Scientist: The binder covers a largely hydrophobic patch, formed by two helices and a loop, on a Ruminococcus protein annotated as PTS HPr component phosphorylation site.

The target sequence is MFSVPVSIKDKKEMIDMFETLAHFPDTVMMLRNGDNTVDAHSLMGFFTIDEKMPIELLLESEPDDNLKQAISKFAFVNA

The starting 77-residue minibinder is SIERRIRELVEVVKEKAGEEYADELDRLEKVTLEKLAQGDYETVRFAMELLLAFLRAIGLDQDEEIAELYDEVYNEL

Computed backbone of the complex, before any changes:
Amino acid sequence: MFSVPVSIKDKKEMIDMFETLAHFPDTVMMLRNGDNTVDAHSLMGFFTIDEKMPIELLLESEPDDNLKQAISKFAFVNA
Amino acid sequence: SIERRIRELVEVVKEKAGEEYADELDRLEKVTLEKLAQGDYETVRFAMELLLAFLRAIGLDQDEEIAELYDEVYNEL
């Protein structure tokens, strides 16, 4: 399981992230937000996310190049 | 009223999106109307914008009936 910290500072970026992840409907992804873990494709799941708390994208496996590219604007990737 | 338009919008979306989304859409509607009654228009706008992103993801954002209802709700906020 892979955990990718994401940087979302407001609700507009949250909406952008939801729509971005929706392009990968067959990829199993979860969001962990404090003690709250939700399906990354769930409409109500995103509604419950508090962007003032840390958000992590949880993946079953290392993201492929397409997924990495799509999330690069939200994710801090260490070199 | 904006309350009635929100209910109508969600109902049309449920009809077109399919049964698998109905429970989530009902819950979104309920929370949205609660926030509207509290005067929390920022949260109502967020809920509507999230709904639009959902509609884009499933290919319903260009449906004429949905687009008209969405614009009626959003422009009244």

How do they meet?

Colleague: The binder's second and third helices lie across the target's I15, F18, L43, M44 and F47, with polar contacts to its S42 and E19. All the structures and binding effects here are computed, and none is measured.

Scientist: Each mutant is compared with the parent, the best design so far. What does A53F do in the third helix?

Colleague: It is expected to reduce affinity sharply. A53 rests against the target's F18, and with phenylalanine no reliable complex emerges. There is probably too little room for a ring.

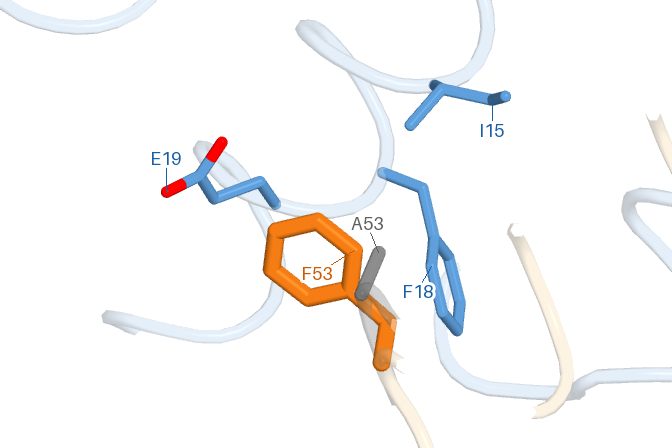
A53F near the target's I15, F18 and E19, with the old side chain gray, the new one orange and target residues blue. Here and below, any dashes link polar atoms that lie close in one sampled model; the text counts only contacts that most of the models share.

Scientist: And R56K, a turn further along?

Colleague: Predicted affinity is essentially unchanged, so the parent stays. Lysine keeps the salt bridge to the target's E19, and the binder's A53 takes over arginine's packing against that residue. Either positive side chain seems adequate.

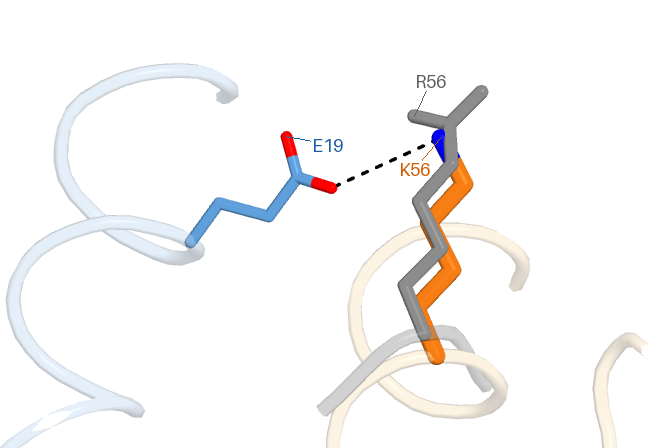
R56K beside the target's E19.

Scientist: What about E24S, in the second helix?

Colleague: That is expected to reduce affinity. E24 hydrogen-bonds to the target's S42 and the backbone of L43, and lies against M44. Serine only grazes L43 and M44, apparently too short to make those bonds.

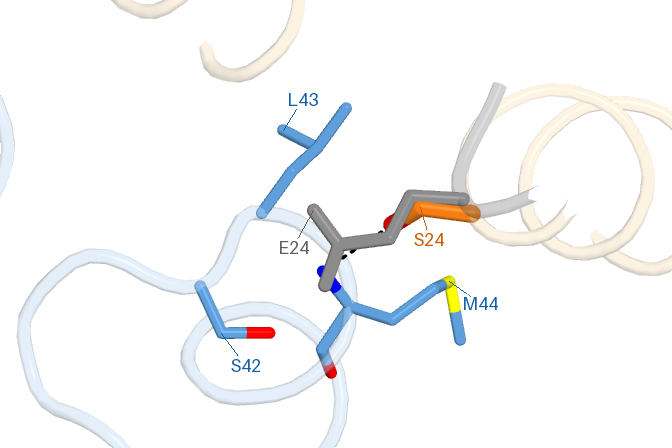
E24S with the target's S42, L43 and M44.

Scientist: How does L50E fare, in the third helix?

Colleague: A large loss of affinity is expected. L50 nestles among the target's F18, L43, F46 and F47, whereas the mutant has no dependable binding mode. Burying a charge among those nonpolar groups is presumably costly.

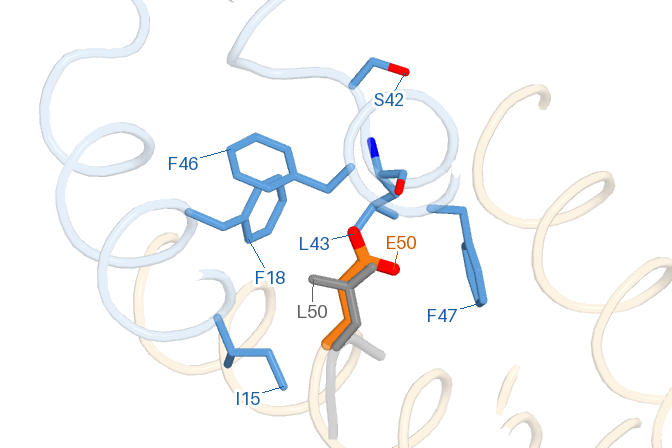
L50E among the target's I15, F18, L43, F46 and F47.

Scientist: And A47L+E49R+L50M, all on that helix?

Colleague: Together they are expected to reduce affinity. Binder position 47 still touches the target's F47, and position 49 its I15. Methionine at 50 gains the target's I15 but loses F47. That exchange might matter, but no single substitution can be blamed.

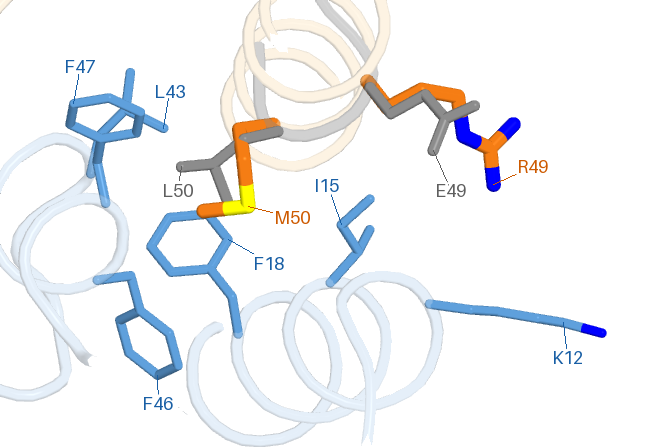
L50M and E49R near the target's K12, I15, F18, L43, F46 and F47.

Scientist: What happens with E24L?

Colleague: Expected affinity drops steeply, and the binder finds no convincing placement. Leucine's side chain cannot replace glutamate's hydrogen bonds to the target's S42 and L43. As with serine, the likely problem is losing that polar anchor.

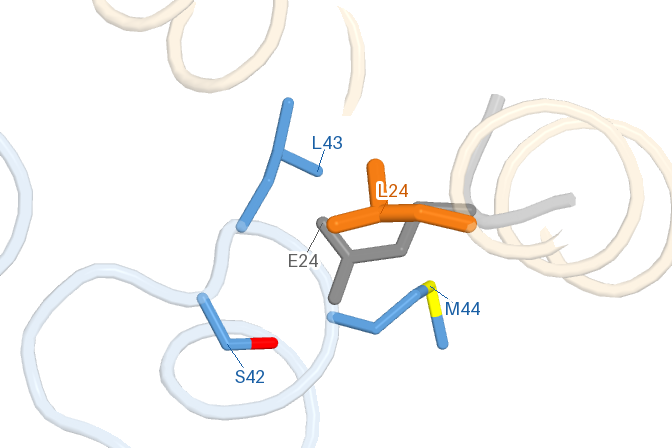
E24L facing the target's S42, L43 and M44.

Scientist: And R27K, also in the second helix?

Colleague: It is expected to leave affinity about the same, and is not kept. Both residues lie against the target's M44, plausibly through their hydrocarbon stems, although the binder's E24 loses its packing there.

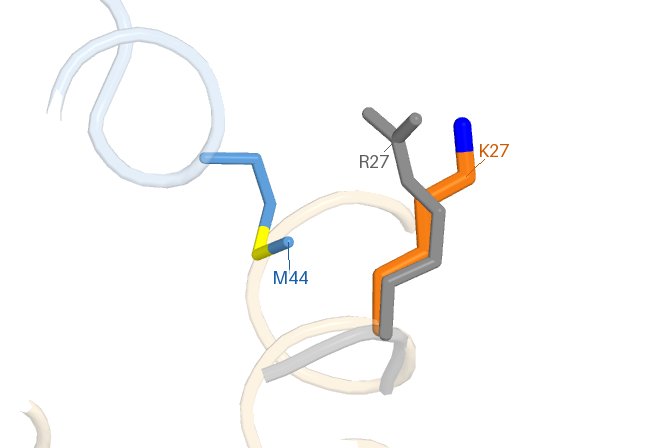
R27K alongside the target's M44.

Scientist: What about L50Y?

Colleague: Tyrosine is expected to reduce affinity. It keeps the target's L43, F46 and F47 but trades F18 for I15, while the binder's F46 loses the target's M14. A rigid ring may fit this hollow less well than leucine.

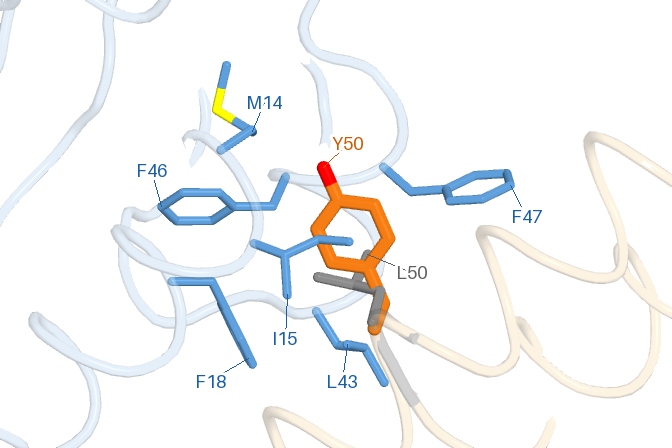
L50Y with the target's M14, I15, F18, L43, F46 and F47.

Scientist: And A57I, further along the third helix?

Colleague: This substitution is expected to enhance affinity, and the mutant becomes the parent. Alanine scarcely reaches the target's A22, while isoleucine meets F18, E19 and A22, probably filling unused space. Packing against the target's E19 also passes from the binder's R56 to A53.

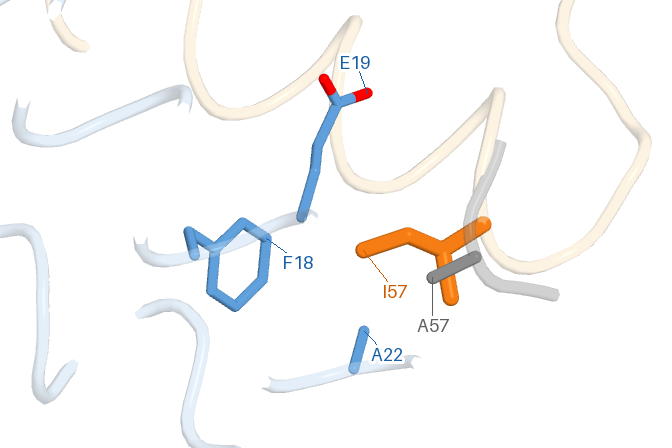
A57I next to the target's F18, E19 and A22.

Scientist: What does F46M do to the binder's third helix?

Colleague: It is expected to reduce affinity greatly. The phenylalanine spans the target's K11, M14, I15 and F47, and methionine keeps all but I15. A broad ring may cover this surface better than a flexible chain.

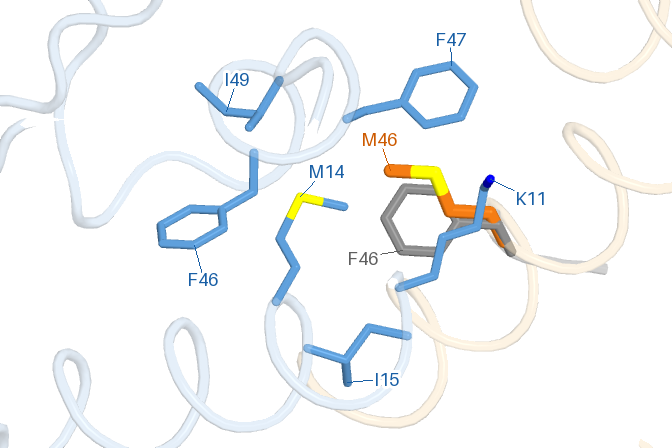
The binder's F46M near the target's K11, M14, I15, F46 and F47.

Scientist: How about E24D+V31A+F46T, across both helices?

Colleague: Lower affinity is expected. Aspartate bonds to the backbone of the target's L43 and M44 but misses S42, and alanine at 31 retains valine's contact with the target's F47. Threonine at 46 reaches only the target's K11, and the binder's A53 loses F18. I suspect the missing ring, though the substitutions aren't separated.

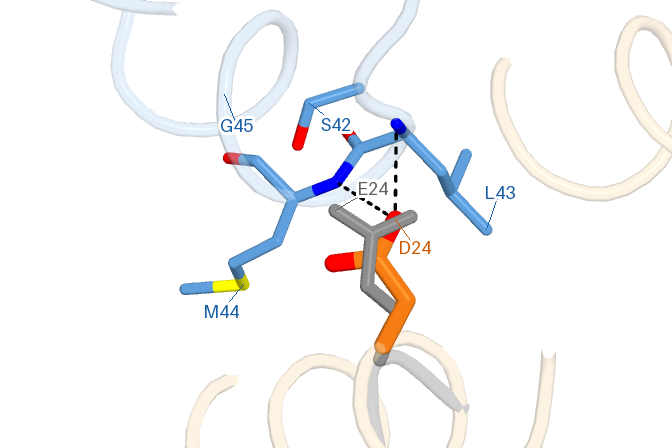
E24D by the target's S42, L43, M44 and G45.

Scientist: And the binder's A47Y?

Colleague: The expected reduction in affinity is large. Alanine sits against the target's F47, and tyrosine yields no credible complex, suggesting that the gap cannot take a ring.

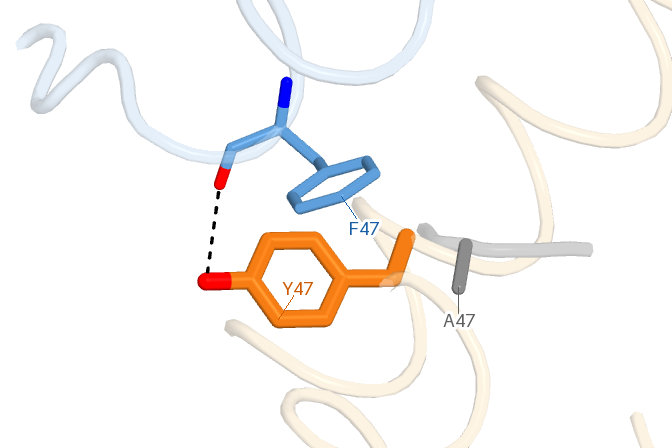
The binder's A47Y opposite the target's F47.

Scientist: What comes of L50V?

Colleague: Affinity is expected to fall a long way. Valine touches only the target's I15 and L43, giving up F18, F46 and F47, and the binder's E24 loses its packing on M44. Being nonpolar evidently isn't enough without leucine's reach.

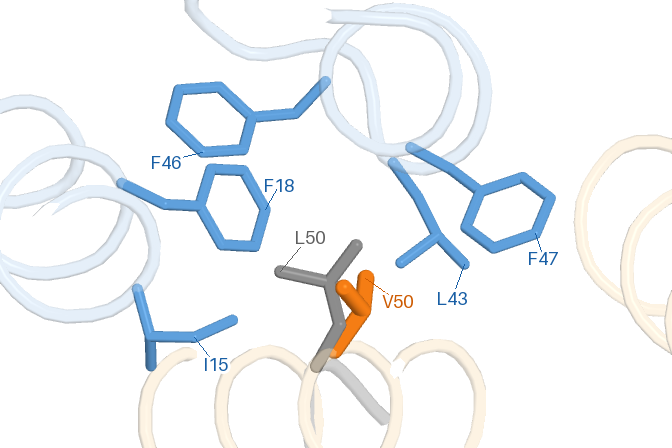
L50V amid the target's I15, F18, L43, F46 and F47.

Scientist: And R27W+L50V+R56K?

Colleague: That combination is expected to reduce affinity severely. Tryptophan adds the target's F47 to its M44 contact, but valine holds only L43, and lysine makes no salt bridge to E19. The binder's L28, T43 and F46 also lose contacts. L50V alone could account for the drop, so tryptophan's effect is unclear.

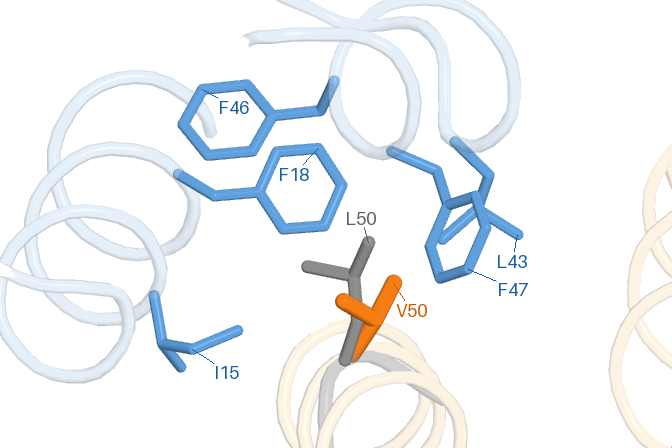
L50V in the triple mutant, with the target's I15, F18, L43, F46 and F47.

Scientist: What about V31A by itself, in the second helix?

Colleague: Enhanced affinity is expected, making this the new parent. Both residues touch the target's F47, so the contacts don't explain the gain. Alanine's greater preference for helices may help.

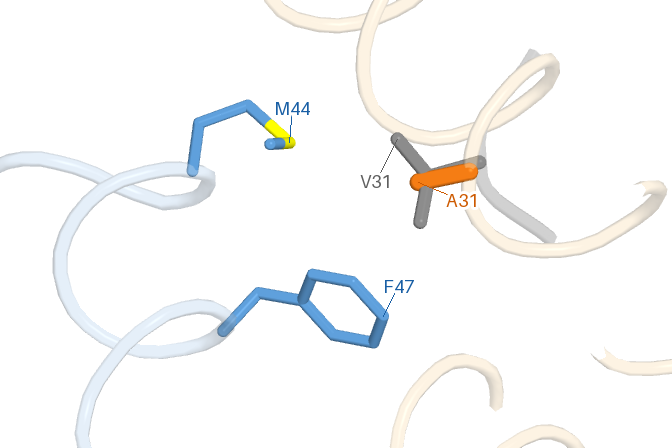
V31A near the target's M44 and F47.

Scientist: And E24D+L28F+F46Y?

Colleague: These are expected to enhance affinity, and all are carried forward. Like glutamate in the parent, aspartate bonds to the target's S42 and the backbone of L43 and M44. Phenylalanine at 28 keeps the target's L43 and F47 but loses M44, which the binder's A31 now touches. Tyrosine at 46 keeps the target's K11, I15 and F47 but loses M14. Ring packing around the target's F47 may help, but the credit belongs to the set.

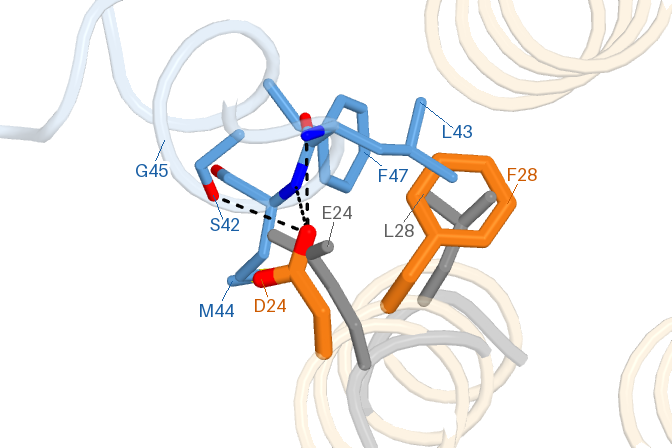
E24D and L28F with the target's S42, L43, M44, G45 and F47.

Scientist: Which design comes out best overall?

Colleague: The one carrying E24D+L28F+V31A+F46Y+A57I. It has a confidently modelled interface and much higher expected affinity than the start.

Its sequence is SIERRIRELVEVVKEKAGEEYADDLDRFEKATLEKLAQGDYETVRYAMELLLAFLRIIGLDQDEEIAELYDEVYNEL

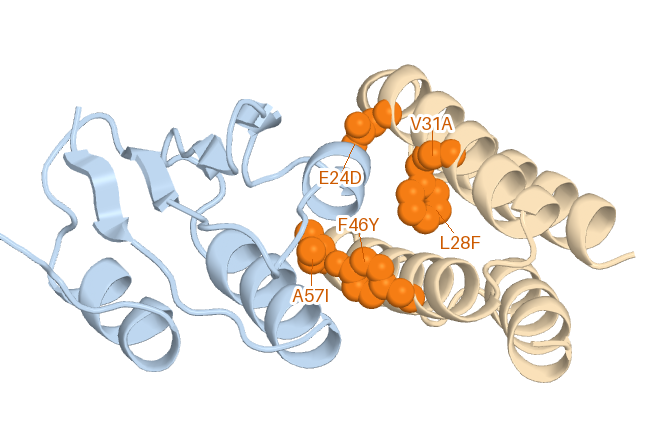
The whole final complex, with the target pale blue, the binder pale orange and side chains that differ from the start as orange spheres.

Scientist: So what does this target want from a binder?

Colleague: The predictions favor leucine at binder position 50, in the target's hollow of F18, L43, F46 and F47, flanked by aromatic rings at binder positions 46 and 54. They favor an acidic side chain at 24 for the target's S42 and neighboring backbone, and isoleucine at 57 to reach its A22. On the binder, alanine suits 31, 47 and 53, leucine or phenylalanine serves at 28, and arginine or lysine at 27 and 56. They argue against rings at 47 or 53, removing the ring at 46, serine or leucine at 24, and a charged, shorter or bulkier residue at 50.